# Editing a nanobody against RecX

The starting design is a 121-residue nanobody that rests its CDR loops and part of its framework against helices and adjoining loops of the regulatory protein RecX from Haemophilus ducreyi.

Target sequence: MPKYTAVNYLIYLLSKRDYSEYDLRNKLIQKQYDTDEIEHAIQQAQLNNWQNDERYCASFIRYRSQQGIGPRRLKQELRLKGIKDYLISEQLQNTEIDWFSLAELLFEKKRPLDWNIKVKQKMWRFMLSRGFYNEHFSHLMDLEEVSKEYE

Starting nanobody: AVQLQASGGGFVQPGGSLRLSCAASGFTFDTLINGWFRQAPGKEREFVSSIDGSGGGTNYADSVKGRFTISRDNSKNTVYLQMNSLRAEDTATYYCAKIVLDSFNPRQTYWGQGTQVTVSS

A model of the two together, with the target as the first chain:
Amino acid sequence: MPKYTAVNYLIYLLSKRDYSEYDLRNKLIQKQYDTDEIEHAIQQAQLNNWQNDERYCASFIRYRSQQGIGPRRLKQELRLKGIKDYLISEQLQNTEIDWFSLAELLFEKKRPLDWNIKVKQKMWRFMLSRGFYNEHFSHLMDLEEVSKEYE
Amino acid sequence: AVQLQASGGGFVQPGGSLRLSCAASGFTFDTLINGWFRQAPGKEREFVSSIDGSGGGTNYADSVKGRFTISRDNSKNTVYLQMNSLRAEDTATYYCAKIVLDSFNPRQTYWGQGTQVTVSS
């Protein structure tokens, strides 16, 4: 039996951080609240704007991109948070984030000391794993290769 | 940024009353929730009461319902917790919190430093 009402526990969770609807629902399920109490708590939170998936998505994109996460990985992470695809697409289209500039900043942070085919392959895999598309960073690979040739 | 000053705690006998205040200062966009939380030594922080930022809707933990009343004075930017019929198990540090939409971080929680409430005979 849960120690607190679903609404009270939901407010406690929101005092700690923001949540997607899906994550809040899962937290309430984990605490074994019944379905009707869960739905009431979620509805109250959304009616009062305590929780909002559009706001959560926008904040998530801004925060994670500043940590060097590109759009492909952002899509994957947001899907795991239960954000609907149409909202993810809309938010990524409407963002003012320059993915080329962010890719360059990440590359600069990881700039290799030596350059050879193994290092190039490692950097390529790293940039892809951070969620950037090849077009965002391929020119940086070419510039580094030329730079090292003239040492 | 928002700064919260909690006050009004003290030592009281069982059955007594105290009124806690939480005065907010600084710039905010919108307040979503004003809340009171408490933490006894060796225990997790727990929800006590909340009042909506604009509407006046209130929530109470079952353990305080009927004894505690949350209220707000927007002209003083202050939230109150009237605590009646106090019991030993109400002994804790009481923290106020404000959940806001902030221009630099779209949603954020600010906490006061806490005020001690001790209920003992």

Numbering is sequential along each chain, with no antibody scheme. CDR1 meets target I11 and W50, CDR2 also touches I11, and CDR3 reaches L14, S15, R17, D18 and R55. The framework lies against target Y4, N8, I11, Y12 and S15.

All structures are modelled, and all effects on binding are predicted from them, not measured. Each round edits the best nanobody so far, called the reference.

## Round 1: R107Q

What happens when this CDR3 arginine becomes glutamine? Predicted affinity falls sharply. Glutamine keeps the hydrogen bonds to the backbone of target L14 and R17, but loses the salt bridge to D18 and the packing against L14. Those losses together may explain the drop.

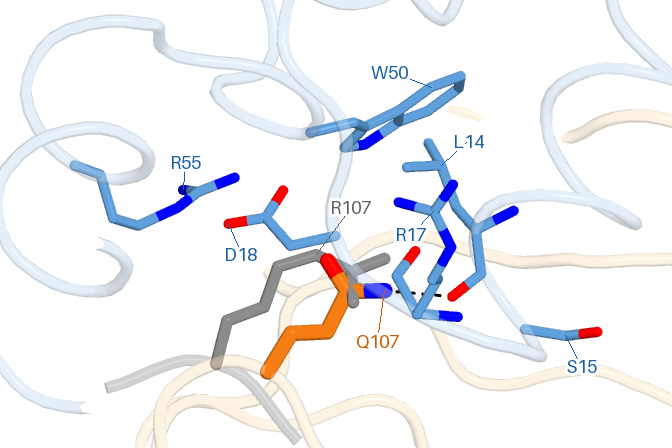
R107Q near target L14, R17 and D18, with the old side chain gray, the new one orange and target residues blue. Only one of the repeated predictions is pictured each time, with dashes for its possible hydrogen bonds; the discussion ignores those that don't recur across predictions.

## Round 2: I99M and R107L

How do methionine and leucine fare together in CDR3? The rank is about level, so the reference stays. M99 covers target L14 and S15 as isoleucine does. L107 gives up arginine's polar bonds but touches target L14 and D18, suggesting that packing can compensate, although neither edit is isolated.

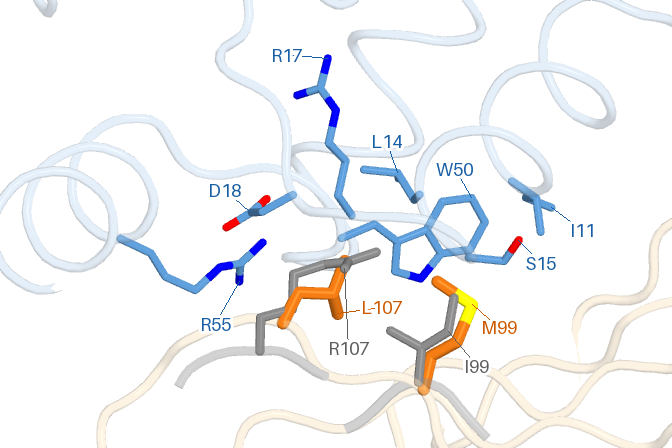
I99M and R107L with target L14, S15 and D18.

## Round 3: S50P

What does proline do at this CDR2 position? The design ranks lower. Serine grazes target I11, whereas proline meets N48 and the nanobody sits differently. Proline's rigid ring and missing backbone NH may disturb the local structure.

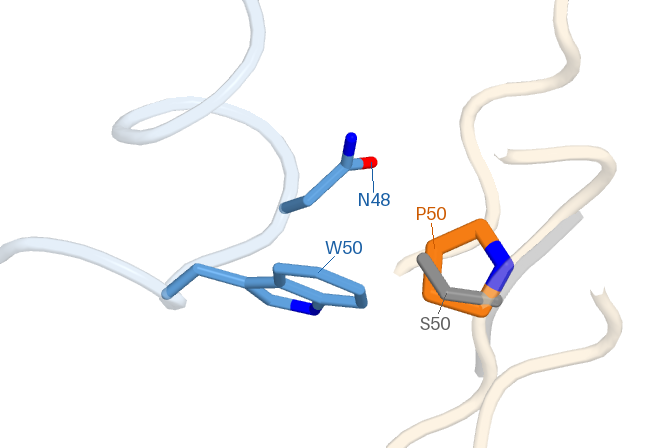
S50P near target N48 and W50, with the old binder overlaid on the new pose.

## Round 4: D30K and P106V

What follows a CDR1 charge reversal paired with valine in CDR3? Predicted affinity rises, and both edits enter the reference. K30 brushes target N49, where aspartate has no lasting contact, and position 106 still only skims target S59. Binder F104 gains contact with target R62, perhaps because removing proline relaxes the loop, but neither edit can take sole credit.

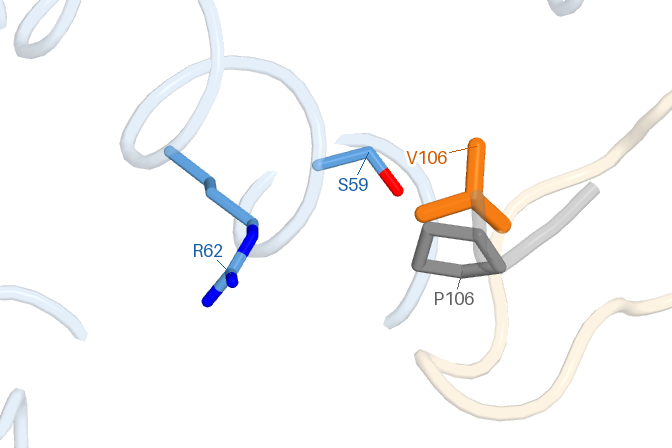
P106V with target S59 and R62.

## Round 5: G55T

How does threonine compare with glycine in CDR2? It ranks higher and is carried forward. T55 makes only a faint new contact with target N48. Nearby, however, binder S50 settles against target I11, while binder D52 meets target N48 and hydrogen-bonds to W50. The less flexible threonine may help by steadying the loop.

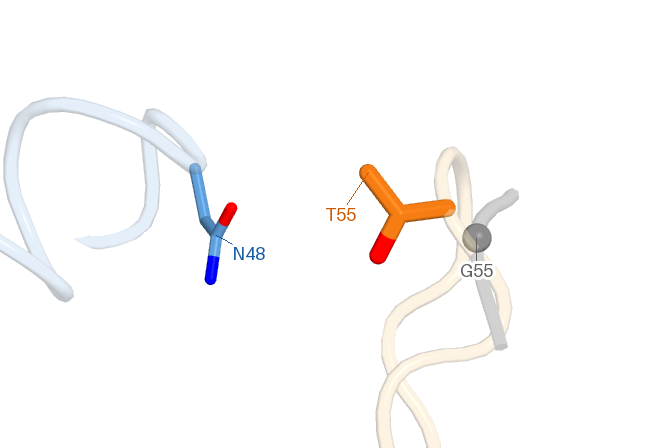
G55T beside target N48.

## Round 6: R107L

What does this leucine do as a single edit? Predicted affinity rises slightly, making this the reference. The outgoing arginine hydrogen-bonds to the backbone of target L14 but here has no salt bridge to lose. Leucine drops that bond and stays against target D18, while binder I99 gains contact with target L14, a plausible source of the small benefit.

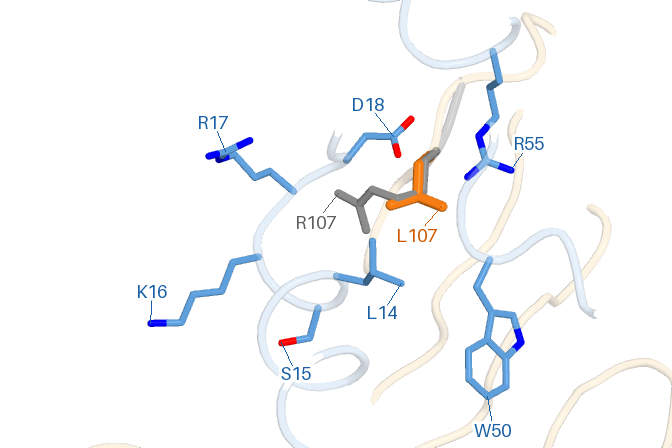
R107L among target L14, R17, D18 and R55.

## Round 7: I33V

Does removing one carbon from this CDR1 side chain matter? Valine ranks lower. Isoleucine spans target I11 and W50, but valine reaches only W50, probably leaving this hydrophobic patch underfilled.

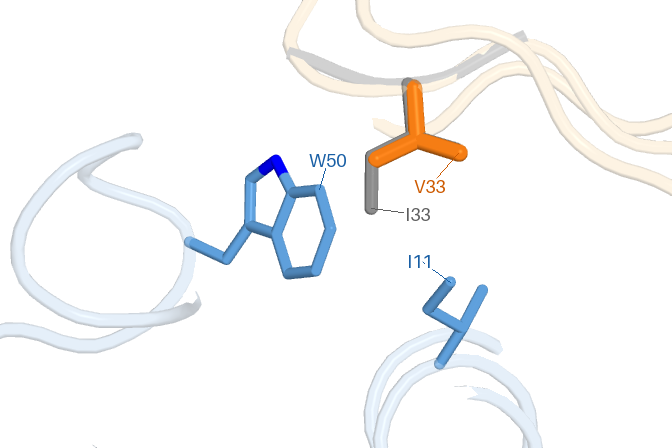
I33V with target I11 and W50.

## Round 8: T55L

What if the CDR2 threonine becomes leucine? Predicted affinity falls. Both residues merely graze target N48, so direct contact explains little. The cost may lie elsewhere: binder D52 leaves target N48, and binder F37 leaves target S15.

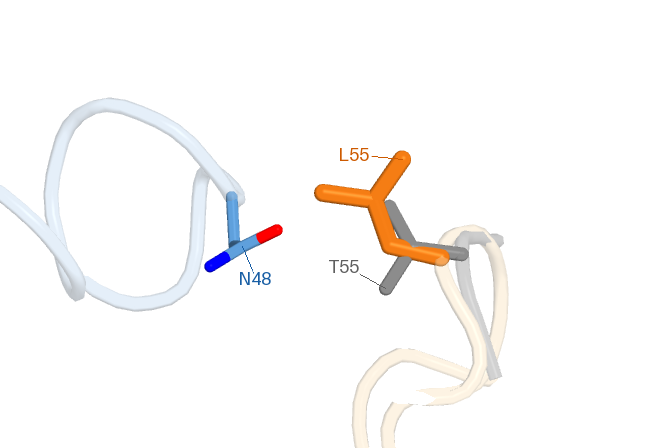
T55L beside target N48.

## Round 9: F104D

How does an acid fare in place of this CDR3 ring? The rank hardly moves, and the reference stays. Aspartate lies against target R62 just as phenylalanine does, with no salt bridge appearing despite their opposite charges.

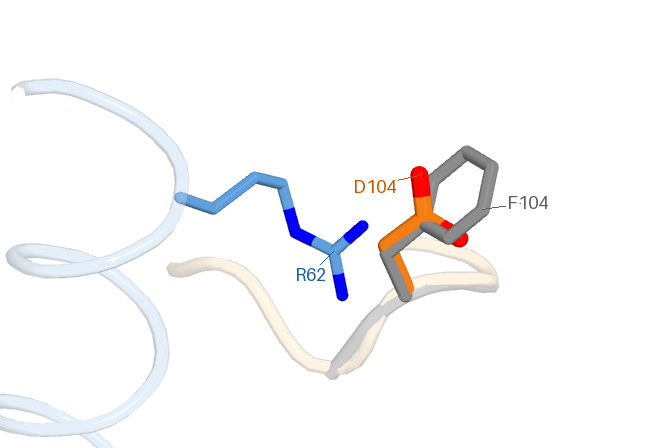
F104D beside target R62.

## Round 10: L32Y and V106Q

What comes of larger, more polar residues in CDR1 and CDR3? The pair ranks far lower. Y32 retains target W50 and adds a hydrogen bond to N49, while Q106 presses closer to target S59. However, binder L101 and N105 both lose target R55. The extra bulk may displace CDR3, though either edit could be responsible.

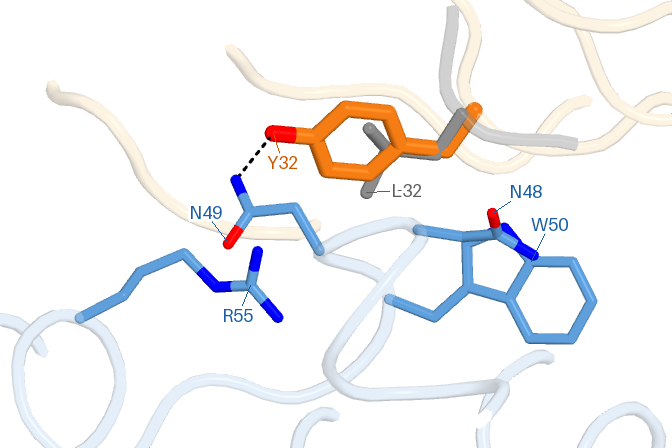
L32Y with target N48, N49, W50 and R55.

## Round 11: I33L

Does moving the branch of this CDR1 side chain matter? Predicted affinity is essentially unchanged, and isoleucine stays. Leucine also spans target I11 and W50, suggesting that size counts for more here than branching.

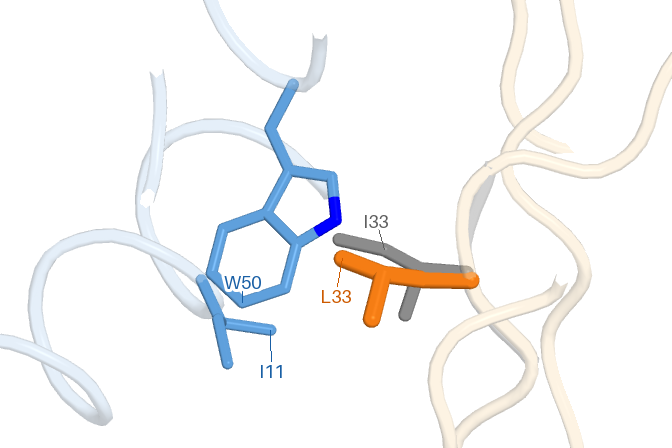
I33L with target I11 and W50.

## Round 12: F104G

What if this CDR3 side chain is removed altogether? The design ranks about the same and is not adopted. A backbone hydrogen bond to target R62 replaces the ring's packing, so the ring appears dispensable.

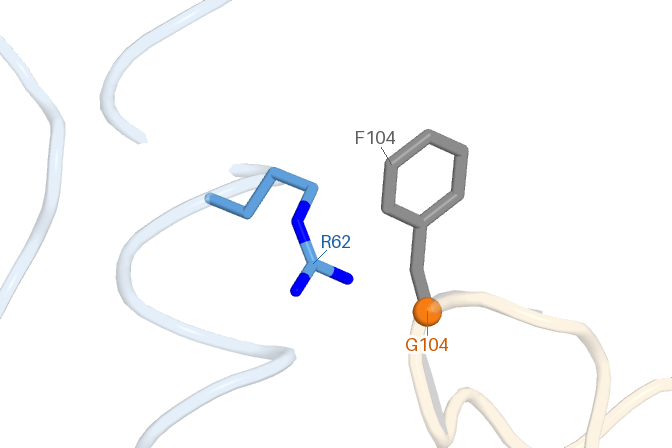
F104G beside target R62.

## Round 13: T55Q

How does glutamine compare with the CDR2 threonine? Predicted affinity holds steady, and threonine remains. Both only brush target N48, and the surrounding contacts survive. Given leucine's result, this position may prefer a polar side chain.

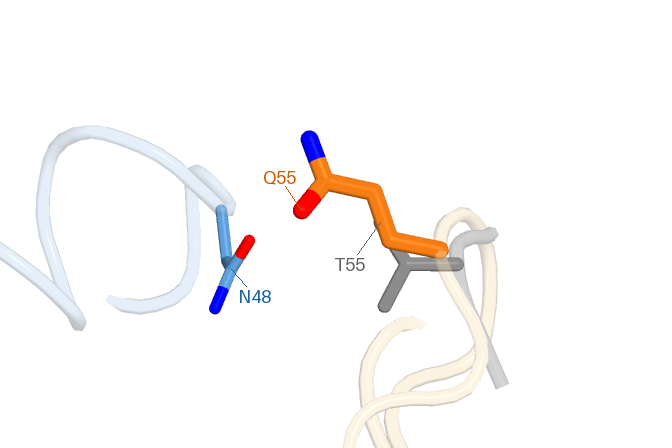
T55Q beside target N48.

## Round 14: N59Y

What does an aromatic ring do at this CDR2 position? The rank is about even, leaving the reference in place. Tyrosine keeps asparagine's contact with target I11, adds V7 and W50, and hydrogen-bonds to N48. Losses elsewhere, including binder S50 against target I11, may offset the wider reach.

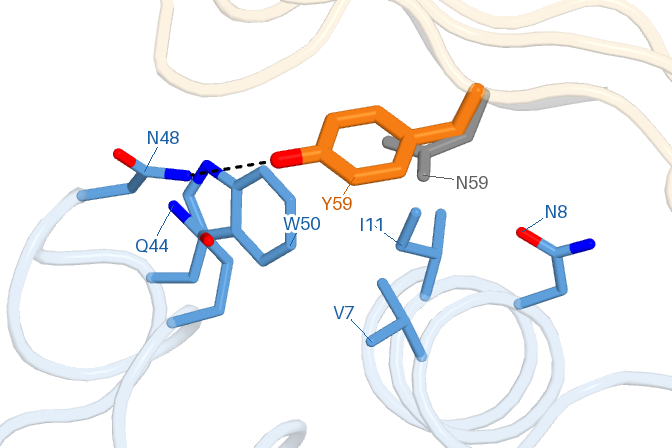
N59Y among target V7, I11, N48 and W50.

## Round 15: I33W

How does tryptophan fare in place of the CDR1 isoleucine? Predicted affinity falls steeply. It still touches target I11 and W50, but neighbouring binder L32 trades its packing against W50 for a backbone hydrogen bond. The large ring probably crowds the patch.

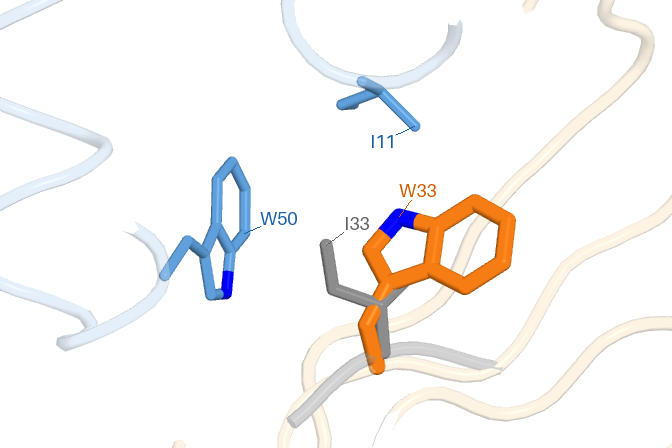
I33W with target I11 and W50.

## Round 16: N59L and L107Q

What results from leucine in CDR2 plus glutamine in CDR3? The pair ranks about level, and neither edit is kept. Position 59 shifts from target I11 to V7. Q107 retains target D18 and adds hydrogen bonds to the backbone of L14 and R17. Glutamine's cost in round 1 may therefore depend on context, or be masked here by N59L.

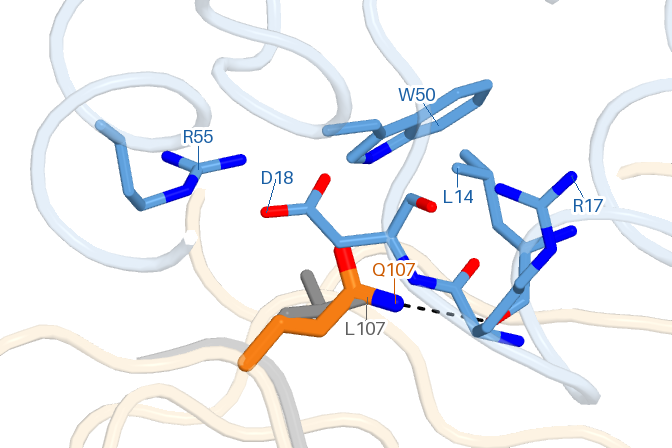
L107Q with target L14, R17 and D18.

## Round 17: N105D

What does a negative charge do at this CDR3 position? The design ranks slightly lower. Like asparagine, aspartate rests against target R55 without a salt bridge. Binder R45 also comes near the like-charged target K16, which may contribute to the dip.

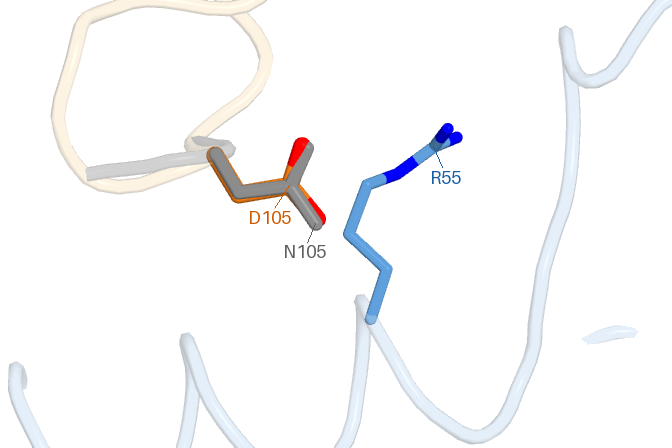
N105D beside target R55.

## Round 18: D52V

What if this CDR2 aspartate turns hydrophobic? Predicted affinity falls. Valine still touches target W50, but loses the hydrogen bond to it and the contact with N48. The site seems to reward a hydrogen-bond acceptor, which valine's side chain lacks.

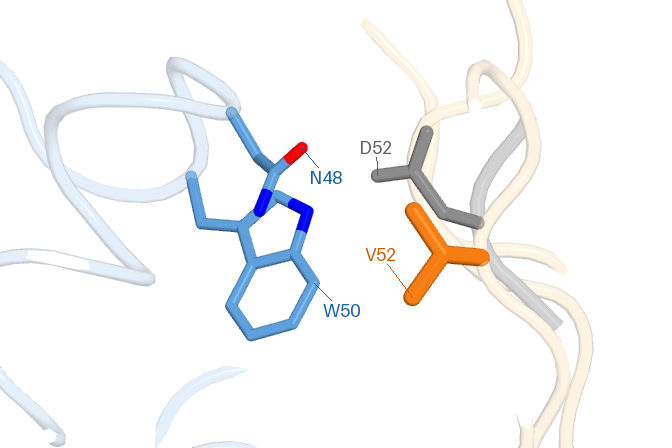
D52V with target N48 and W50.

## Round 19: I99N

How does an amide compare with this CDR3 isoleucine? It ranks far lower. Asparagine exchanges packing against target L14 and S15 for a hydrogen bond to the L14 backbone, and CDR1 loses contacts with target I11 and W50. The polar bond apparently cannot replace hydrophobic cover.

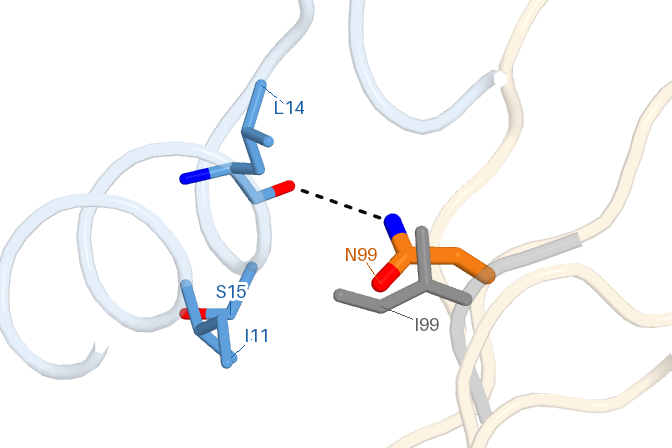
I99N with target I11, L14 and S15.

## The best design

The reference from round 6 is best overall, carrying D30K, G55T, P106V and R107L. It ranks far higher than the start, and its interface is modelled with confidence.

Final nanobody: AVQLQASGGGFVQPGGSLRLSCAASGFTFKTLINGWFRQAPGKEREFVSSIDGSTGGTNYADSVKGRFTISRDNSKNTVYLQMNSLRAEDTATYYCAKIVLDSFNVLQTYWGQGTQVTVSS

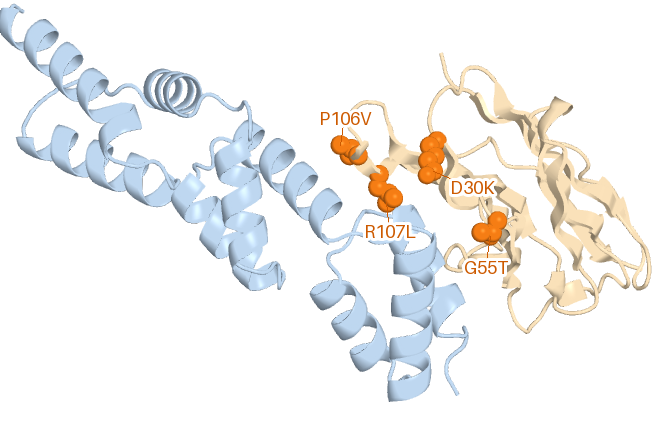
The final complex, with the target pale blue, the binder pale orange and side chains that differ from the start as orange spheres.

## What RecX wants from a binder

The predictions favor medium-sized hydrophobic side chains at the core: isoleucine or leucine at binder position 33 against target I11 and W50, and isoleucine, or possibly methionine, at 99 against target L14 and S15. Framework aromatics F37, F47 and W111 extend this surface, though no round tests them.

Around that core, they favor a hydrogen-bonding aspartate at binder position 52, a polar residue at 55, K30 and V106 as a pair, and narrowly leucine at 107. Position 104 is tolerant.

They argue against shrinking or greatly enlarging binder residue 33, making 99 polar, removing the hydrogen bond at 52, putting proline at 50, or combining Y32 with Q106. Acids placed opposite target R55 or R62 bring no predicted gain.